# Editing a minibinder against a putative tRNA methyltransferase

The target is the putative tRNA (cytidine(34)-2'-O)-methyltransferase from a Cloacimonadota bacterium.

Target sequence: MEKIQIALIEPEIPGNTGSIARTCVATDTFLTIVGPIPFDISDKQVRRAGLDYWPHLRHEYLNSFEEFLKKYQNRRLILTSARLGENYSDFKFQKGDILLMGKETMGIEKGFLHSGKHPVVHLPMWGETRSLNLANASTVFLYEAYRQLGFGV

Starting binder sequence: MSRAEQVLAGLYGDSPRSREFLKENPDFRNTMLAALESMTPEELRAVARLADGDDEESDIIQDYVTAKMADNDDFPAARARLQDYLRRNQ

The predicted pose of the binder on its target:
Amino acid sequence: MEKIQIALIEPEIPGNTGSIARTCVATDTFLTIVGPIPFDISDKQVRRAGLDYWPHLRHEYLNSFEEFLKKYQNRRLILTSARLGENYSDFKFQKGDILLMGKETMGIEKGFLHSGKHPVVHLPMWGETRSLNLANASTVFLYEAYRQLGFGV
Amino acid sequence: MSRAEQVLAGLYGDSPRSREFLKENPDFRNTMLAALESMTPEELRAVARLADGDDEESDIIQDYVTAKMADNDDFPAARARLQDYLRRNQ
Repeated sequence: MEKIQIALIEPEIPGNTGSIARTCVATDTFLTIVGPIPFDISDKQVRRAGLDYWPHLRHEYLNSFEEFLKKYQNRRLILTSARLGENYSDFKFQKGDILLMGKETMGIEKGFLHSGKHPVVHLPMWGETRSLNLANASTVFLYEAYRQLGFGV
Repeated sequence: MSRAEQVLAGLYGDSPRSREFLKENPDFRNTMLAALESMTPEELRAVARLADGDDEESDIIQDYVTAKMADNDDFPAARARLQDYLRRNQ
């Protein structure tokens, strides 16, 4: 019965978290925010992008990455990277996957990313930029997962 | 309090959580301050308006701040997009 979930690991920019929350409401996706973070989730910068949607958001805040790993030790974690791993469109998503997004400035911590314990996916980029905004990348990954698994009908 | 420090406080809010985080994470705070202190006055004014901008303005400014903090290969393009946006909206 597990659905796709997204976890933001130590997000740094309130507006990105707000935009991702709006996407999560639109797709009925459970959002996990993993601290420590530099802003209050109740901050108007976070809720400005999703103010009308916020009451519908299913979410949790966890105090640390260690707490997150312990809580979700029996779930498949899909790590994201700007460059490493499999092209996201070739990767087979499964029900119950948790998509992990790293912090805006550094992504997912490199030791964890290279551990070999979890699948890694990326978005191909062939233009002038080498990374995408965290909220934009999150939306693309989520909609691909749902395209594969079935939109919520 | 310096202009950069004022902008930093506005960027993350002045809540007890934000203040505690910045106190407990001096490397993050100092990286952010260094980034803000290196900005032109026009760039710093744009960042100070982040919470009040429309979606396009907020995205451009957030990308600029992120690339500046990360000091990564995307910074020149992110700065160019911010400068072009500021020029278009005079």

All structures and effects on binding described here are computed, and none has been tested by experiment.

## Trial 1

What do you predict L11F/D63A/M69G does to target engagement? Engagement is predicted to weaken, so the starting design remains the reference, the best design so far and the one each trial builds on.

In the reference, binder L11 in helix 1 hydrogen-bonds through its backbone to target Q45. In helix 5, D63 hydrogen-bonds to target N133 and M69 rests against target T105. The variant cannot be placed reliably, so its contacts are unknown. Alanine cannot make the side-chain bond, and glycine gives up packing and tends to loosen a helix, but any of the edits could be responsible.

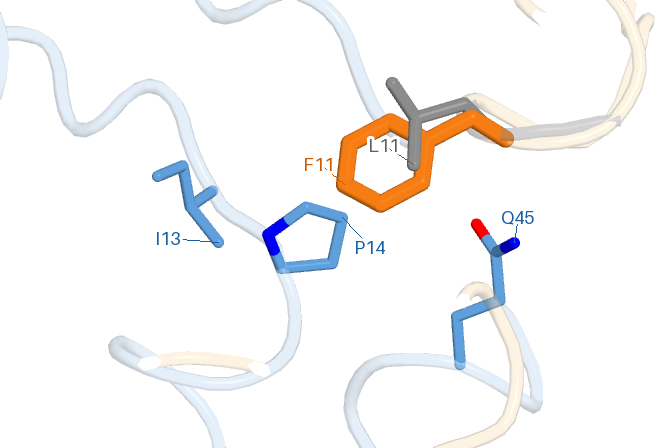
L11F beside target I13, P14 and Q45, with the old side chain in gray, the new one in orange and target residues in blue. These views use one predicted model apiece and draw its polar contacts as dashes; the discussion ignores those that don't recur across predictions.

## Trial 2

How does S15G/S18K/T66I change affinity for the target? It lowers predicted affinity sharply, and the reference stays.

Binder S15, in a loop, only grazes target D40. S18 in helix 2 hydrogen-bonds to the backbone of target P38, and T66 in helix 5 lies against target E104. No dependable pose emerges after the edits. A long, charged lysine may not fit where serine sits so near the target backbone, though its effect cannot be separated from the others.

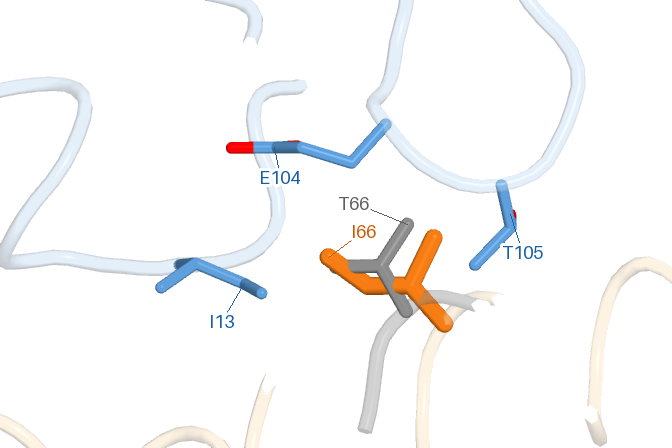
T66I with target I13, E104 and T105.

## Trial 3

Consider L11F/S15A/Q62R. Does it raise, lower or preserve binding? It greatly lowers modeled binding, and the edits are dropped.

Binder Q62, in helix 5, fits against target I13 and G15 and hydrogen-bonds to the backbone of that glycine. Arginine is longer and charged, and may be unable to replace a neutral amide there. The variant has no trustworthy pose to confirm this, and the other two edits may contribute.

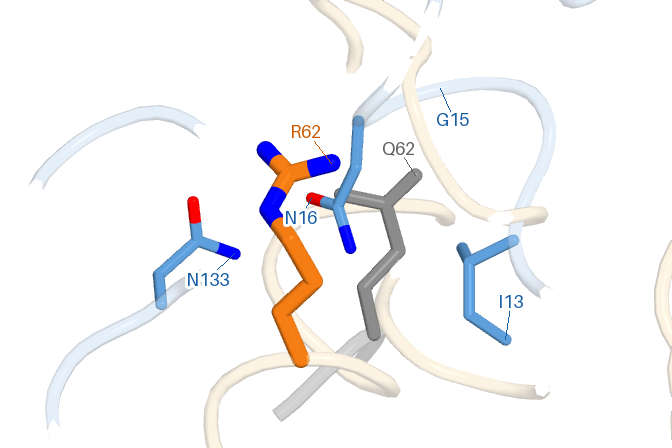
Q62R laid onto the earlier design's pose, with target I13, G15, N16 and N133.

## Trial 4

True or false: F28W/D52E/D74E is predicted to strengthen binding. False; computed binding gets weaker, and the reference is unchanged.

Binder D74, in helix 6, hydrogen-bonds to target T129 and S131 and to the backbone of target R130 and S131. Glutamate keeps the bonds to T129 and R130 but loses S131, suggesting that the shorter acid fits this loop better. In helix 3, F28 lies against target E12 and P38; tryptophan keeps the proline contact and hydrogen-bonds to E12. The new E52, in helix 4, only brushes target K44.

Elsewhere, binder R17 gains contact with target I37, while binder G10 and D63 lose their bonds to target Q45 and N133, respectively. No single edit can be blamed.

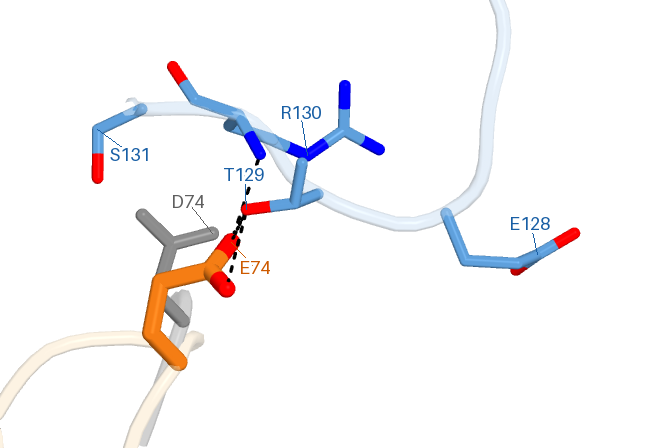
D74E with target E128, T129, R130 and S131.

## Trial 5

How would you rate G13H/G53D/D74T as a change to binding? Harmful, according to the prediction, so it is not kept.

Binder G13 and G53 are loop residues that just reach target D43 and R48, respectively. The variant's placement is uncertain. Threonine lacks the carboxylate with which binder D74 holds the target loop around R130, which is one plausible cost. Replacing flexible glycines could also strain the binder's own loops.

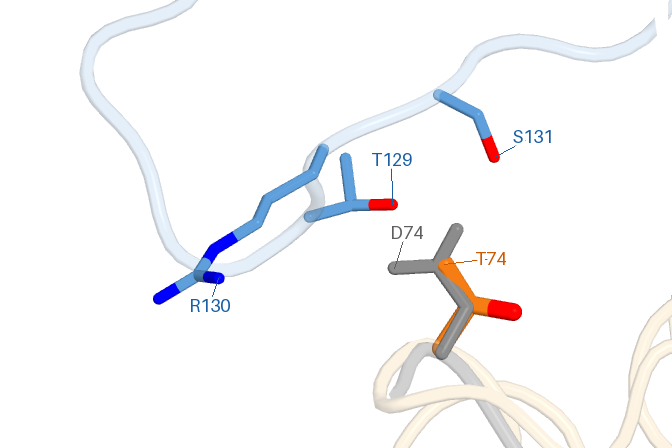
D74T with target T129, R130 and S131.

## Trial 6

What consequence do you expect F21Y to have for target engagement? Essentially no change is predicted, and the reference keeps phenylalanine.

Binder F21, in helix 2, lays its ring against target P36, I37 and P38, and tyrosine does the same. Aromatic rings generally pack well against prolines, and the added hydroxyl appears neither to help nor to interfere.

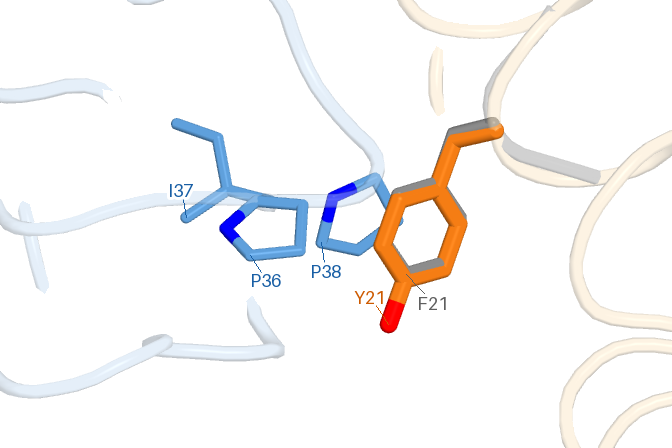
F21Y with target P36, I37 and P38.

## Trial 7

How does F28R change affinity for the target? Expected affinity falls steeply, and the edit is discarded.

The ring of binder F28 contacts target E12 and P38. Arginine might seem a natural partner for that glutamate, yet the variant finds no convincing pose. The likely lesson is that a nearby opposite charge does not make up for lost aromatic packing.

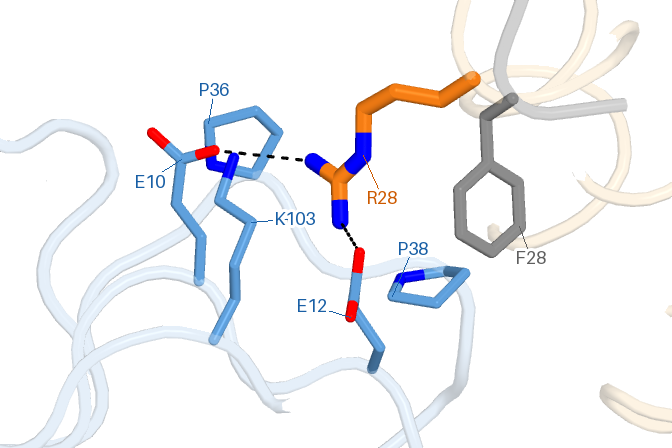
F28R with target E10, E12, P36, P38 and K103.

## Trial 8

Consider F21Y/D52E/Q62Y. Is binding raised, lowered or preserved? It is predicted to be much lower, so the reference stands.

The new contacts cannot be read with confidence. However, F21Y is neutral alone and binder D52 has no steady target contact, so suspicion falls on Q62Y. A bulky ring may not fit where glutamine meets target I13 and G15. That agrees with the trial containing Q62R, although neither isolates the position.

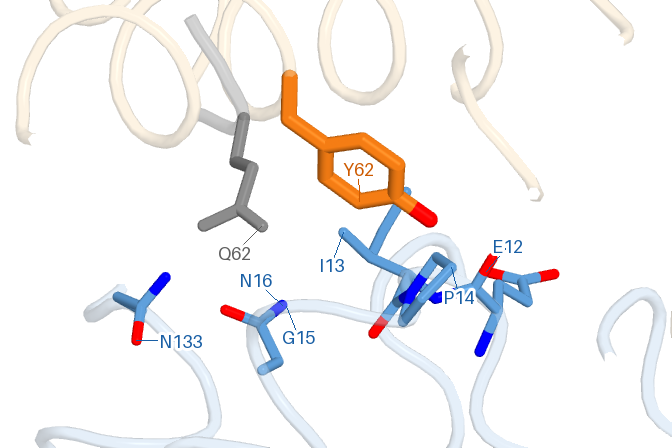
Q62Y laid onto the earlier design's pose, with target residues including I13, G15, N16 and N133.

## Trial 9

True or false: F21W strengthens modeled binding. False; predicted binding becomes far weaker, and the edit is left behind.

With tryptophan, the binder no longer has a well-defined position on the target. Since phenylalanine and tyrosine both fit against target P36, I37 and P38, this patch seems to accept a single ring but not the wider, fused indole.

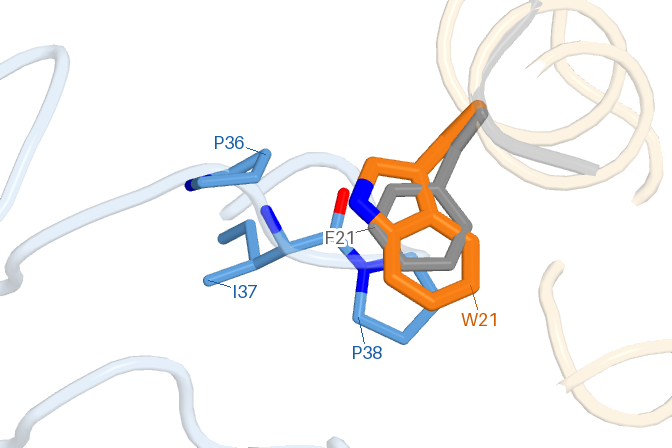
F21W with target P36, I37 and P38.

## Trial 10

How would you rate T66V for its effect on binding? Beneficial, by prediction, and this variant becomes the reference.

Binder T66 contacts target E104, whereas valine also packs against target I13 and T105. Swapping a hydroxyl for a methyl keeps the size while presumably matching the nonpolar parts of these residues better. The gain comes even though binder G10 loses its backbone bond to target Q45 and binder Q62 its packing against target G15. Isoleucine is also nonpolar, so in trial 2 either its extra bulk or the accompanying edits may explain the loss.

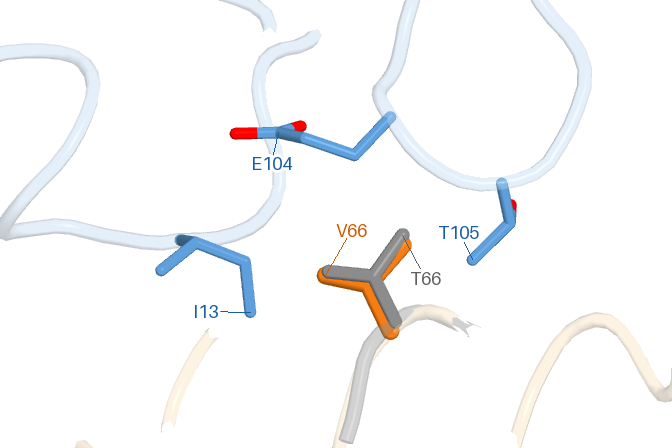
T66V with target I13, E104 and T105.

## Trial 11

What do you predict S58L does to target engagement? Computed engagement is far weaker, and serine stays.

Binder S58, in helix 5, makes only glancing contact with target R48, yet the leucine variant cannot be placed reliably. So slight a contact does not explain the loss. The site may need a small or polar side chain.

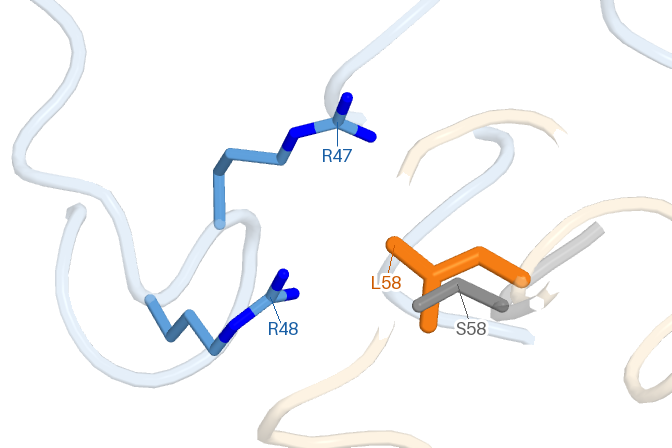
S58L with target R47 and R48.

## Trial 12

How does R17S change affinity for the target? It is expected to lower it greatly, so the reference keeps arginine.

Binder R17, in helix 2, lies against target F39, D40 and Y61 and hydrogen-bonds to that tyrosine. Arginine offers both a long stalk for packing and a polar tip. Serine is probably too short for either role, and the variant has no dependable pose.

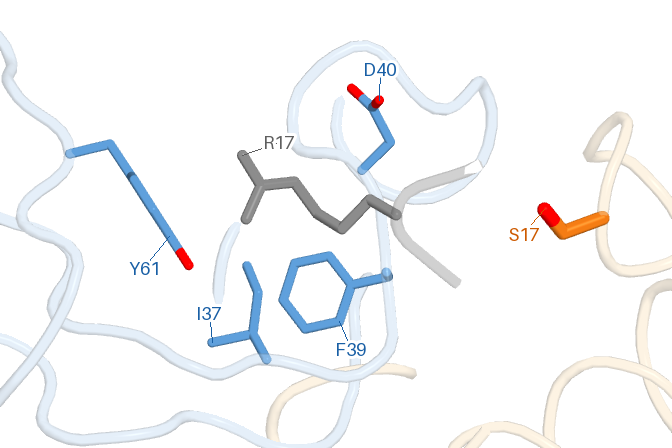
R17S laid onto the earlier design's pose, with target I37, F39, D40 and Y61.

## Trial 13

Consider S18G/F21Y/A77V. Does it raise, lower or preserve binding? It raises predicted binding, and all three edits enter the reference.

In helix 6, binder A77 has no steady target contact, but valine reaches target T129. Binder Y21 keeps the ring's contacts with target P36, I37 and P38. G18 gives up serine's hydrogen bond and only grazes target P38, while binder Y12 loses contact with target F39. The added valine packing may outweigh these losses, or glycine may ease a tight approach, but the credit cannot be divided.

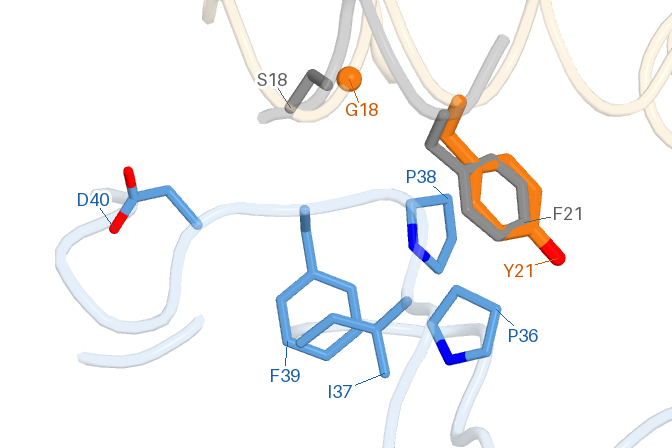
F21Y and S18G with target P36, I37, P38, F39 and D40.

## Trial 14

True or false: D14E/E20R/F75L is expected to strengthen binding. True, modeled binding improves, and the variant becomes the reference.

These binder positions lie in a loop, helix 2 and helix 6, respectively, and none makes steady target contact before or after. Binder Q62 does regain its packing against target G15. The contacts do not otherwise explain the improvement, which may come indirectly from how the helices settle.

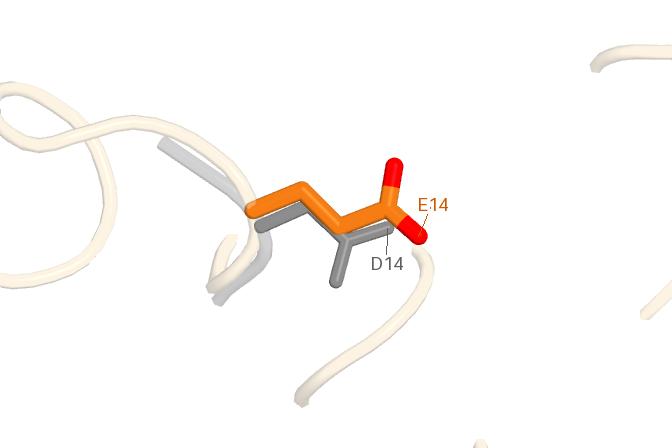
D14E, with no target residue near enough to be drawn.

## Trial 15

How would you rate G10A/T31S/D84E as a change to binding? Neutral, as far as the prediction shows, and the reference is retained.

Binder position 10, in helix 1, skims target Q45 as either glycine or alanine. Positions 31 in helix 3 and 84 in helix 6 make no lasting target contact in either form. Conservative edits at such peripheral sites plausibly have little to alter.

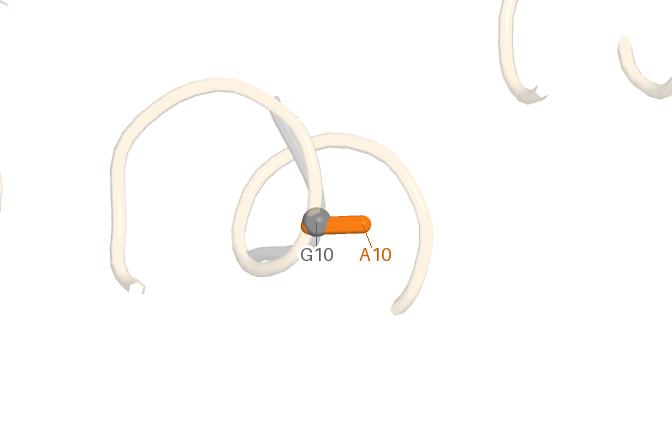
G10A, with no target residue close enough to show.

## Trial 16

What consequence do you expect from S15L/Y21W/M69T? Much weaker engagement is predicted, and none of the edits is kept.

In the reference, binder S15 brushes target D40, Y21 covers target P36 through P38, and M69 rests on target T105. The variant yields no reliable pose. Tryptophan at position 21 is the leading suspect because it is damaging alone in trial 9, though the other edits may add to the loss.

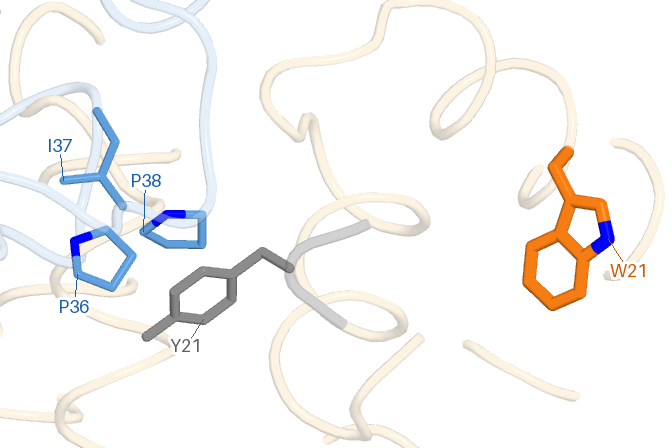
Y21W laid onto the earlier design's pose, with target P36, I37 and P38.

## Trial 17

How does G10A/G18F/M69F change affinity for the target? Computed affinity drops a long way, and the reference holds.

Binder F18 now presses against target P38, but F69 scarcely reaches target T105, where methionine packs. A10 still only skims target Q45. Binder R17 also loses its packing against target Y61, and binder D63 its bond to target N133. The added rings may shift the binder enough that one new contact costs several others.

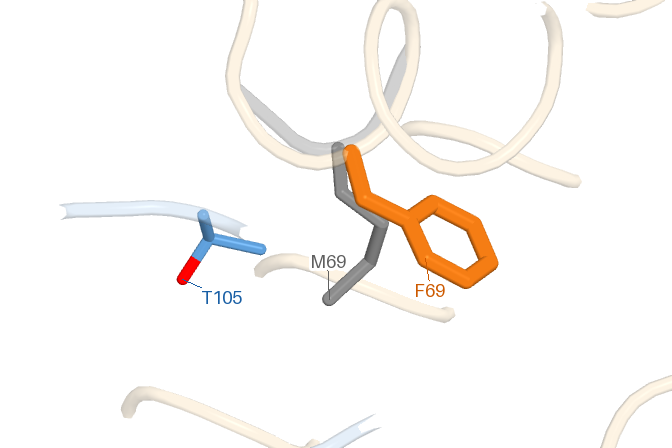
M69F with target T105.

## What this target wants from a binder

The best design is the reference from trial 14. It carries D14E/S18G/E20R/F21Y/T66V/F75L/A77V, has a confidently modeled interface, and is predicted to bind far better than the start.

Final binder sequence: MSRAEQVLAGLYGESPRGRRYLKENPDFRNTMLAALESMTPEELRAVARLADGDDEESDIIQDYVVAKMADNDDLPVARARLQDYLRRNQ

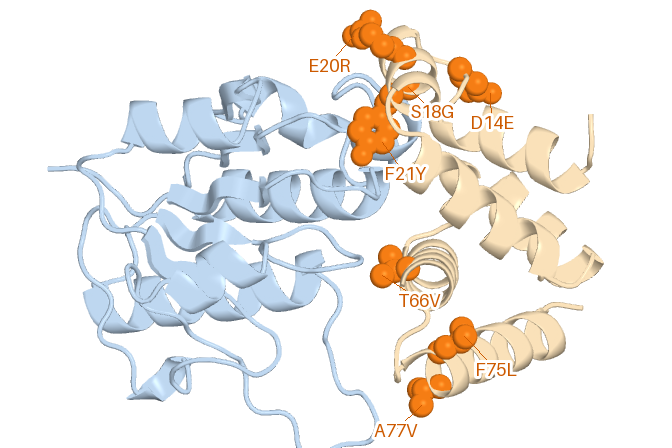
The whole final complex, with the target in pale blue, the binder in pale orange and side chains that differ from the start as orange spheres.

The predictions favor aromatic rings around target P38, supplied by binder Y12, Y21 and F28. Position 21 accepts phenylalanine or tyrosine, and nearby a long arginine at 17 reaches target I37, F39 and Y61.

Along helix 5, they favor a compact, nonpolar valine at 66 against target I13, E104 and T105, the only edit that improves predicted binding when tried alone. Binder M69 and A70 add packing against that threonine. The polar contacts appear worth preserving: binder Q62 with target N16, D63 with target N133, the salt bridge from D73 to target R130, and the short acid D74 with target R130 and S131. Glycine at 18, valine at 77 and the edits away from the interface are supported only in combination.

The predictions most clearly disfavor tryptophan at binder position 21, arginine at 28, serine at 17 and leucine at 58. With less certainty, since the evidence comes from combined edits, they also favor avoiding larger side chains at 18 and 62 and leaving M69 and D74 in place.